# An antibody Fv against a bacterial response regulatory domain

The target was a bacterial response regulatory domain-containing protein.

Target sequence: MAKVLFIDDRLDEVIRQWQSSGCASNHELLPLEPFDSIERTCQMVNTFEPDVILIGYGLGKPDITGADVIRSLHEGGYSGYIIANSGSGTEQFNRAGVEIDGTANRSPRDLQKVVNNLTERRREK

Starting Fv, with heavy (HC) and light (LC) chains each numbered sequentially: VH: EVQLLESGGGLVQPGGSLRLSCAASGLTVSDNAMTWVRQAPGKGLEWVSGINRKSGTTYYADSVKGRFTISRDNSKNTLYLQMNSLRAEDTAVYYCAKALSAYLFFNYWGQGTLVTVSS VL: DIQMTQSPSSLSASVGDRVTITCRSSQGILNKLAWYQQKPEKAPQSLIYAARVLHSGVPSRFSGSGSGTDFTLTISNLQPEDFATYYCQQSFGDSSTFGGGTKVEIK

Co-folded model of the target and the binder:
């Protein structure tokens, strides 16, 4: 069972994506509206301690992208998996110079596939 | 199915100490954030303390800081609450719960154990 | 210190009714709200978390709505087992506070 944090400004869409993926039967979801500050978002990550973070590039905030959040998480020592949930896949994150481990493409099938793949990989640590 | 069973409650004088235990089955305490919530007789719910799953970072309500200590024994799959310097206002049923984080969304609850602090 | 104001404190309803309970926070808490049900002499049970996600096994007649400061729990087609006390809970800060509760009584 993986602990999954899903950061998106469109909560109803991500909840539907999650429920349609079949992941709910085996994994735990925390859907999270982006905070007004990256610091509070990182604080939630440090408290929830997710195995996987699903995050979009656009977060409905004019000054903050998913890449900004990822950068701060890496600086803060987050070492779990990060999955892009964007229609453009990984391109915007790569251009922003942050590392991600895959993409769910706002698709229930892609979400199920990527989460199952990660949970089948045993943690090296 | 998740089961959480609290024990260790009882009658204690003000200034005394008790240790509460929460034995878990159907979940692994070290893989989940765990929390204590209390309810004074005839009153509402009050979050008391929580512990994160990986880091083991602990959190406390202001009303119990410095007096209560949350801990866990992963080999016994058990959560603890050490309560020192007890006061009459600590009288409550104490529940353990599985949480999404130390203070966030309590999914599964135990049946509770009563602590009475009285002269 | 985020204060949670829950209303009404009690209400009377009949089986089959639609019941609405509200919870208001003293500041914006985004979707960091949960709802719990507690029957007399029993532990609370989780109903809804993140404002609108039903916990596993919760009947679909329960729904949650709201964001920011104003939140609502709705019970459609009230059943005999739904007569209980309901609590909201905020988790926006690094601590947690509950609302004062709403007792739903049969009548």
């Amino acid at each position: 069972m993986a602990k999954v944090l899903f950061i998106d400004d469109r909560l109803d869409e991500v909840i539907r994506q999650w429920q349609s993926s079949g992941c709910a039967s085996n994994h735990e979801l925390l859907p999270l509206e982006p905070f007004d500050s990256i610091e509070r978002t990182c604080q939630m990550v440090n408290t929830f301690e997710p195995d996987v973070i699903l995050i979009g590039y656009g977060l409905g905030k004019p000054d903050i992208t998913g890449a900004d959040v990822i950068r701060s998480l890496h600086e803060g020592g987050y070492s779990g998996y990060i999955i892009a949930n964007s229609g453009s896949g990984t391109e915007q994150f790569n251009r922003a110079g942050v590392e991600i481990d895959g993409t769910a493409n706002r698709s229930p099938r892609d979400l199920q596939k990527v989460v199952n793949n990660l949970t089948e990989r045993r943690r090296e640590k | 199915e998740v089961q959480l069973l609290e024990s260790g409650g009882g009658l204690v004088q003000p200034g005394g100490s008790l240790r509460l235990s929460c034995a878990a089955s159907g979940l692994t305490v070290s893989d989940n954030a765990m929390t204590w919530v209390r309810q004074a007789p005839g009153k509402g719910l009050e979050w008391v303390s929580g512990i994160n799953r990986k880091s083991g970072t602990t959190y406390y309500a202001d009303s119990v800081k410095g007096r209560f200590t949350i801990s866990r024994d992963n080999s016994k799959n058990t959560l603890y609450l050490q309560m020192n310097s007890l006061r009459a206002e600590d009288t409550a049923v104490y529940y353990c719960a599985k949480a999404l984080s130390a203070y966030l969304f309590f999914n599964y609850w135990g049946q509770g154990t009563l602590v009475t602090v009285s002269s | 210190d985020i204060q949670m104001t829950q209303s009404p404190s009690s209400l009377s309803a009949s089986v089959g009714d639609r019941v609405t309970i509200t919870c208001r926070s003293s500041q914006g808490i985004l979707n960091k709200l949960a709802w719990y049900q507690q029957k007399p002499e029993k532990a609370p049970q989780s109903l809804i978390y993140a404002a609108r996600v039903l916990h596993s096994g919760v009947p679909s007649r329960f729904s949650g709505s709201g964001s920011g400061t104003d939140f609502t729990l709705t019970i459609s087609n009230l059943q005999p087992e739904d007569f209980a006390t309901y609590y909201c809970q905020q988790s926006f800060g690094d601590s947690s506070t509950f609302g004062g509760g709403t007792k739903v009584e049969i009548k």

All structures and outcomes here were computed, and none was tested experimentally.

## CDR-H2 and its neighbouring loops

The first candidate carried HC Arg53→Tyr + HC Leu100→Arg. Arg53 had formed a salt bridge with target Asp51 and hydrogen bonds with Glu49, while Leu100 lay against target Glu28, Leu30 and Phe48. Predicted binding was far worse, with no reliable placement of the Fv. The lost charge pair or the bulky new arginine could have been responsible.

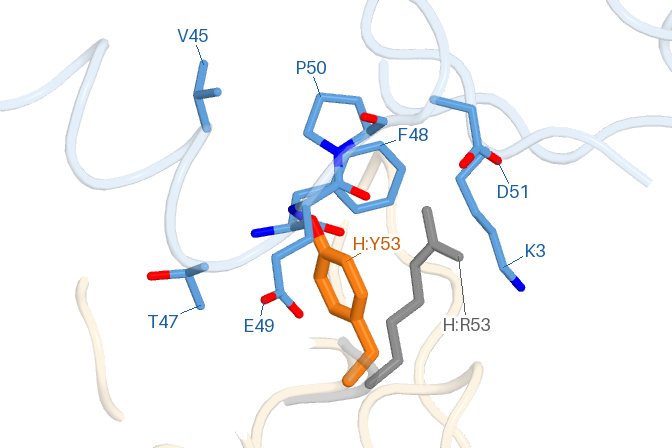
HC Arg53→Tyr overlaid on the earlier pose near target Lys3, Glu49 and Asp51, with the old side chain gray, the new one orange and target residues blue. Here and below, any dashes link polar atoms that lie close in one sampled model; the discussion ignores those that don't recur across predictions.

Next came LC Leu30→Phe + LC Ser91→Leu. Leu30, in CDR-L1, rested on target Glu33 and Phe35, whereas Ser91, in CDR-L3, had no lasting target contact. This candidate was also predicted to bind far worse. Its pose was uncertain, leaving crowding by the larger side chains as only a guess.

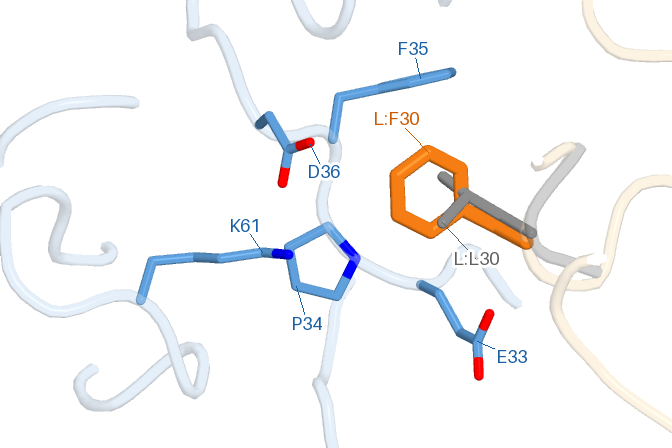
LC Leu30→Phe near target Glu33, Pro34 and Phe35.

HC Lys54→Thr + HC Ser101→Pro replaced a lysine that paired with target Asp51 and a CDR-H3 serine that touched target Thr47. Modelled binding became far worse, and no dependable complex emerged. Threonine could not supply the salt bridge, and proline may have distorted the loop.

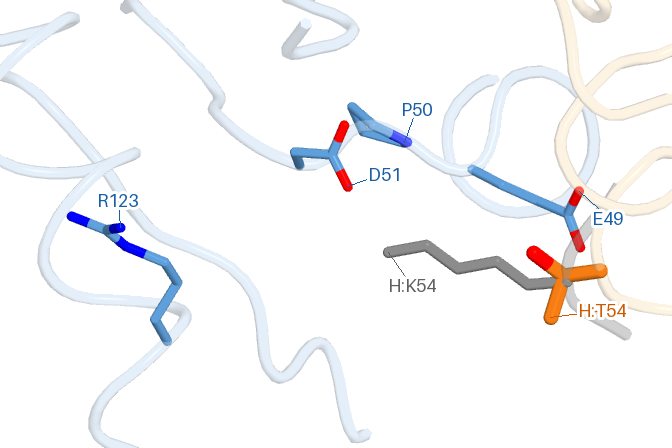
HC Lys54→Thr near target Glu49 and Asp51.

## CDR-H3 and the light chain around target Phe48

HC Ser101→Ala + LC His55→Gln revisited the serine beside target Thr47 and changed a CDR-L2 histidine with no steady target contact. The candidate was predicted to bind better and became the incumbent, the design to beat. Ala101 touched target Phe48 as well as Thr47, while Gln55 stayed out of contact. A methyl group plausibly suited the aromatic neighbour better than a hydroxyl, although the two changes were not separated.

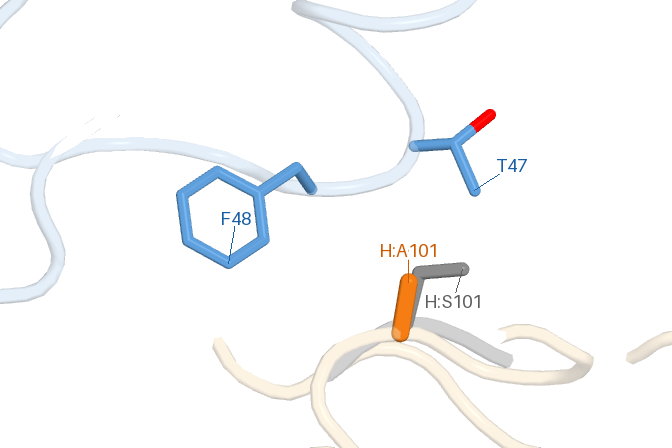
HC Ser101→Ala beside target Thr47 and Phe48.

In LC Tyr49→Ile + LC Phe92→Ile, a framework tyrosine hydrogen-bonded to the backbone of target Leu29 was replaced, along with a phenylalanine lying against target Phe35 and Arg40. Predicted binding hardly moved, so the incumbent stayed. Ile49 only grazed Leu29, and Ile92 lost steady contact, suggesting that neither ring was essential.

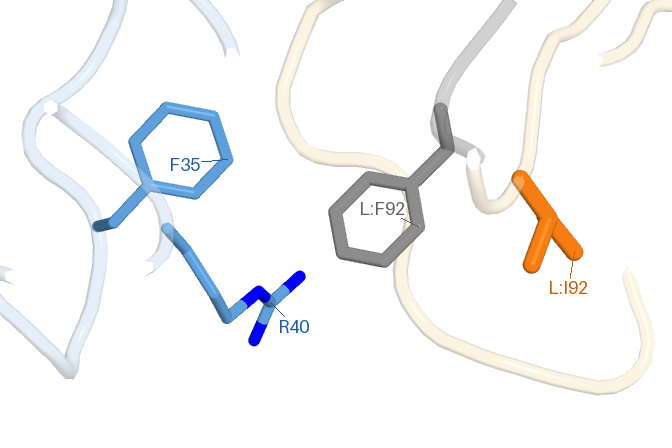
LC Phe92→Ile near target Phe35 and Arg40.

HC Ala101→Ser + HC Asn107→Gln altered the alanine against target Thr47 and Phe48 and an asparagine that by now only brushed target Glu28. The prediction was for worse binding. Ser101 lost Phe48 while Gln107 remained marginal, making the restored hydroxyl the likelier cause.

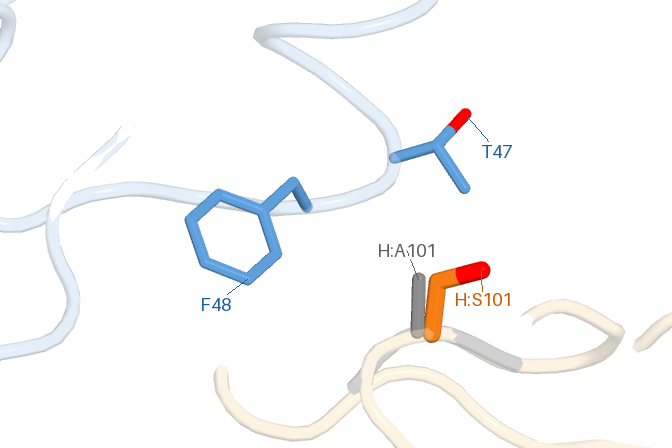
HC Ala101→Ser beside target Thr47 and Phe48.

HC Leu104→Ala + LC Lys32→Phe followed. Leu104 had touched target Leu30 and Met44, and Lys32 had leaned on target Phe35. Predicted to bind better, this candidate took over as incumbent. LC Phe32 nestled among target Leu32, Phe35, Met44 and Phe48, and HC Ala104 met Phe48. Nearby, LC Asn31 gained contact with target Leu32, and LC Tyr49 with target Leu30. An aromatic ring probably suited this hydrophobic patch better than a charge, and the smaller alanine may have made room for it.

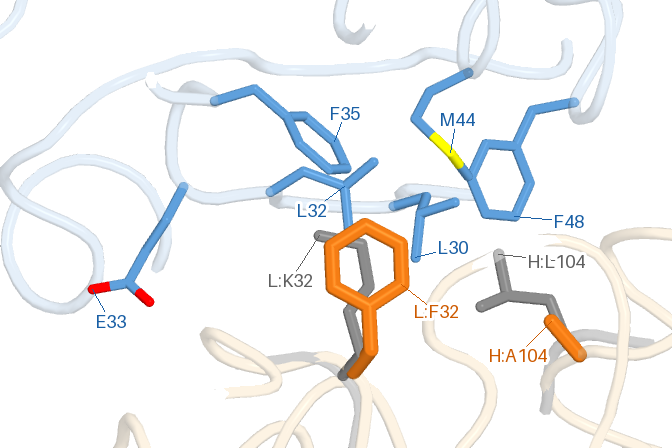
LC Lys32→Phe + HC Leu104→Ala among target Leu30, Leu32, Phe35, Met44 and Phe48.

HC Asn107→Gln + LC Phe32→Leu changed the marginal neighbour of target Glu28 and the ring in that patch. Computed binding was about the same, and neither change was kept. Gln107 stayed marginal, while LC Leu32 held target Leu32, Phe35 and Met44 but missed Phe48. Hydrophobic character seemed to matter more here than aromaticity.

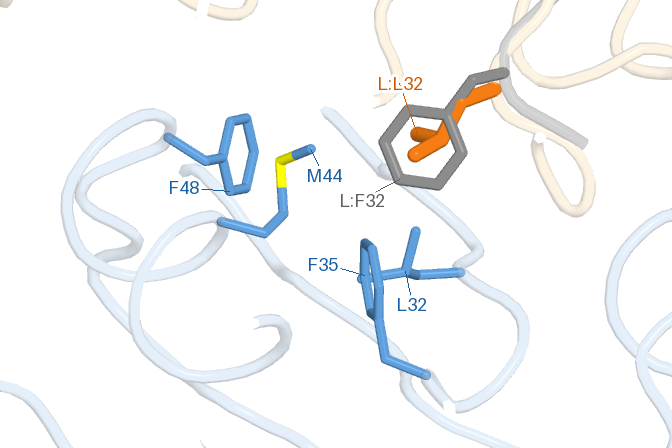
LC Phe32→Leu among target Leu32, Phe35, Met44 and Phe48.

## The acidic residues around the patch

HC Arg53→Asn + LC Leu30→Val shortened the arginine that engaged target Lys3, Glu49 and Asp51 and the leucine on target Glu33 and Phe35. This pair was predicted to bind worse. Val30 kept both neighbours, but Asn53 retained only its backbone hydrogen bond to Glu49, and HC Asn32 lost its bond to target Lys3. Giving up the Asp51 salt bridge was a likely cost, consistent with the earlier tyrosine candidate.

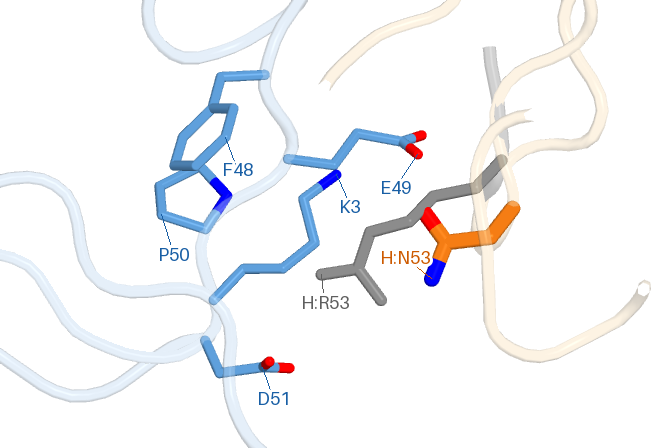
HC Arg53→Asn near target Lys3, Glu49 and Asp51.

The next candidate was HC Ser55→Met + HC Phe105→Arg. Ser55 had hydrogen-bonded to target Glu49 through both backbone and side chain, and Phe105 had covered target Leu30 and Phe48. Predicted binding turned far worse. Met55 kept only the backbone bond, and Arg105 traded its hydrophobic contacts for a hydrogen bond to the backbone of target Leu29. Each change plausibly brought unsuitable chemistry: grease beside a carboxylate, and charge beside a nonpolar surface.

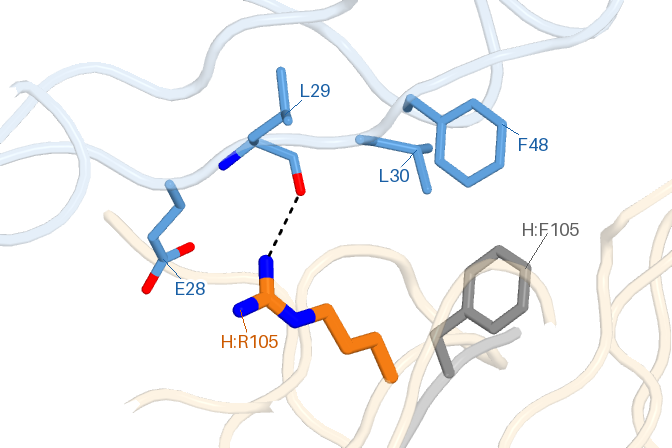
HC Phe105→Arg near target Leu29, Leu30 and Phe48.

HC Ser55→Phe + LC Arg52→Trp replaced that same serine and a CDR-L2 arginine that paired with target Asp12 and touched Ile15. Again the model predicted far worse binding. Phe55 kept only the backbone bond to target Glu49, while Trp52 spread over target Leu11, Asp12, Ile15 and Pro31 without a salt bridge. Broader contact apparently did not repay the lost polar interactions.

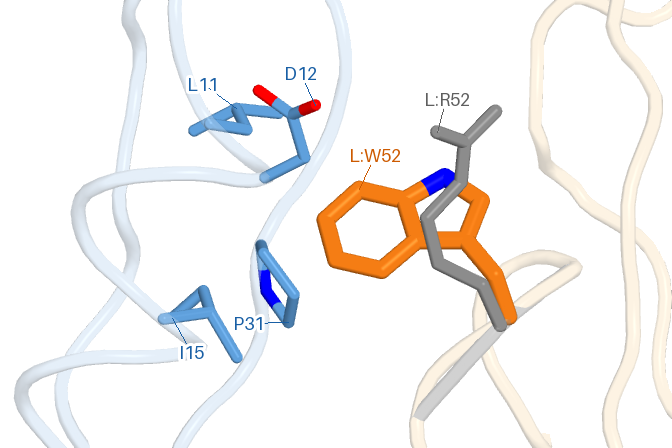
LC Arg52→Trp near target Leu11, Asp12, Ile15 and Pro31.

HC Leu100→Lys + LC Gly93→Ser changed the leucine against target Glu28, Leu30 and Phe48 and a CDR-L3 glycine without steady target contact. Better predicted binding made this the new incumbent. Lys100 still lay along Leu30 and Phe48 but added a salt bridge to Glu28, while Ser93 made no lasting contact. Lysine's hydrocarbon stem and charged tip probably suited this boundary. The earlier arginine here might have been too bulky, or been undone by the accompanying loss of HC Arg53.

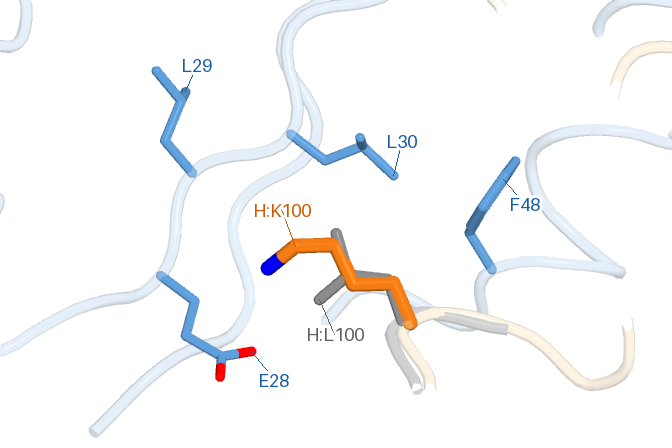
HC Leu100→Lys near target Glu28, Leu30 and Phe48.

## The faces of target Phe35, Thr47 and Phe48

HC Phe105→Tyr + LC Phe32→Leu altered two rings that both touched target Leu32 and Phe48. Phe105 also reached target Leu30, and Phe32 reached target Phe35 and Met44. Predicted binding was essentially level, leaving the incumbent in place. Tyr105 kept only Phe48, LC Leu32 let go of Met44, and HC Lys98 lost both its salt bridge to target Glu28 and its unfavourable closeness to Lys3. The patch seemed to tolerate conservative, uncharged replacements.

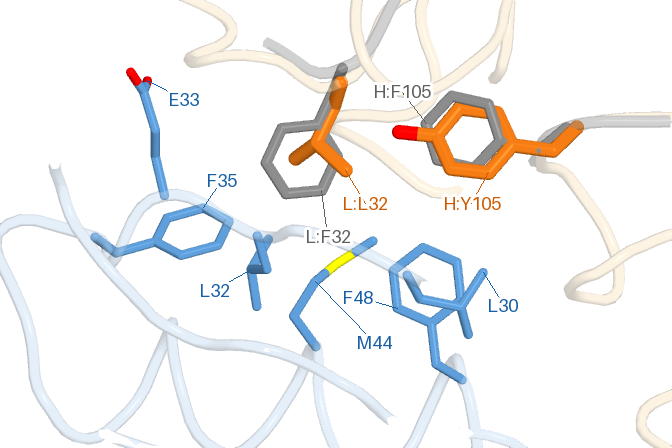
LC Phe32→Leu + HC Phe105→Tyr among target Leu30, Leu32, Phe35, Met44 and Phe48.

In HC Asn52→Asp + HC Ala101→Ser, the old asparagine had hydrogen-bonded to the backbone of target Thr47 and touched Glu49, while the alanine met Thr47 and Phe48. The candidate was predicted to bind far worse and could not be placed reliably. Repulsion between Asp52 and target Glu49 may have added to the serine's apparent cost.

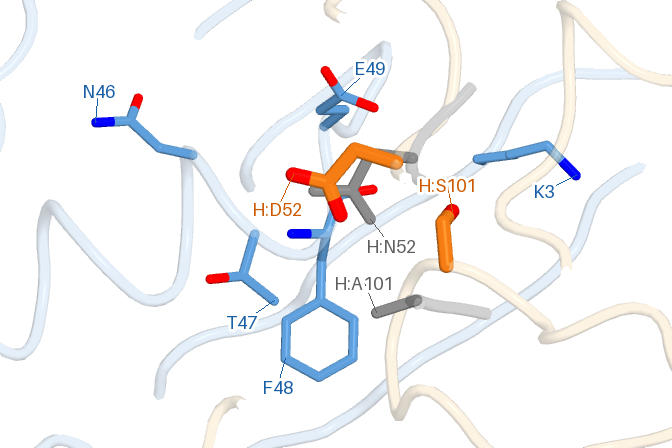
HC Asn52→Asp + HC Ala101→Ser overlaid on the earlier pose near target Thr47, Phe48 and Glu49.

HC Ala101→Ser + LC Phe92→Trp changed that alanine again, together with the ring touching target Phe35. Modelled binding was worse. Trp92 added target Arg40, and Ser101 kept Thr47 and Phe48, though HC Phe105 lost target Leu32. These contacts did not clearly explain the decline, but every return to serine had accompanied a poorer prediction.

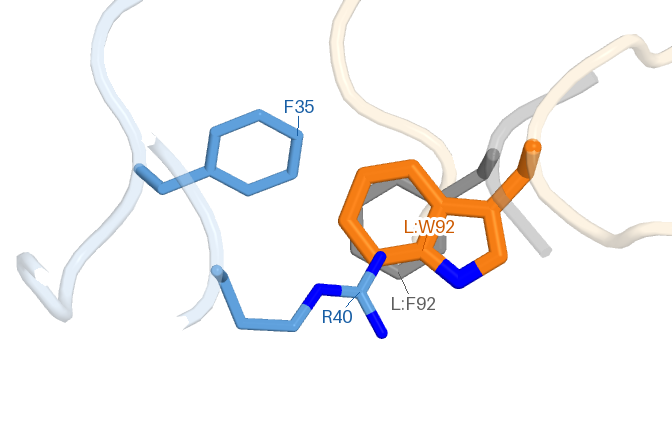
LC Phe92→Trp near target Phe35 and Arg40.

## The whole interface

The best design carried HC Leu100→Lys + HC Ser101→Ala + HC Leu104→Ala + LC Lys32→Phe + LC His55→Gln + LC Gly93→Ser. It was predicted to bind far better than the starting Fv, with a confidently modelled interface.

Final sequence: VH: EVQLLESGGGLVQPGGSLRLSCAASGLTVSDNAMTWVRQAPGKGLEWVSGINRKSGTTYYADSVKGRFTISRDNSKNTLYLQMNSLRAEDTAVYYCAKAKAAYAFFNYWGQGTLVTVSS VL: DIQMTQSPSSLSASVGDRVTITCRSSQGILNFLAWYQQKPEKAPQSLIYAARVLQSGVPSRFSGSGSGTDFTLTISNLQPEDFATYYCQQSFSDSSTFGGGTKVEIK

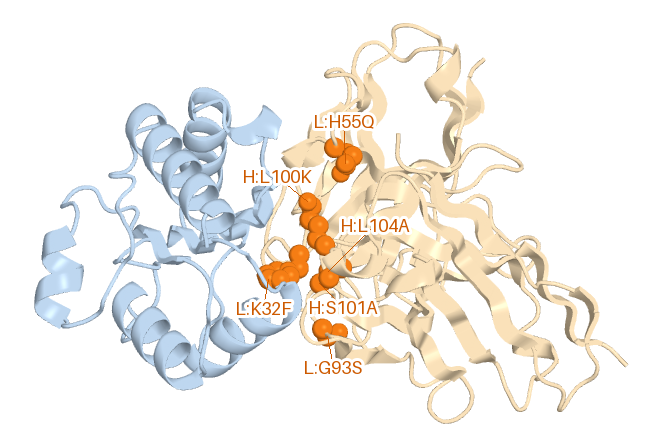
The final complex, with the target pale blue, the binder pale orange and side chains that differ from the start as orange spheres.

The predictions favored nonpolar cover for target Leu30, Leu32, Phe35, Met44 and Phe48: phenylalanine or leucine at LC 32, an aromatic ring at HC 105, and small alanines at HC 101 and 104.

Around that patch they favored partners for the target's acids: HC Arg53 and Lys54 for Asp51, HC Lys100 for Glu28, LC Arg52 for Asp12, and the hydroxyl of HC Ser55 for Glu49. LC Tyr49 and Phe92 appeared less critical.

Because changes came in pairs, individual roles remained inferences. With that caution, the predictions argued against removing those salt bridges, putting an acid at HC 52 or a bulky hydrophobe at HC 55, placing serine or proline at HC 101, charging HC 105, and enlarging LC 30 and 91 together.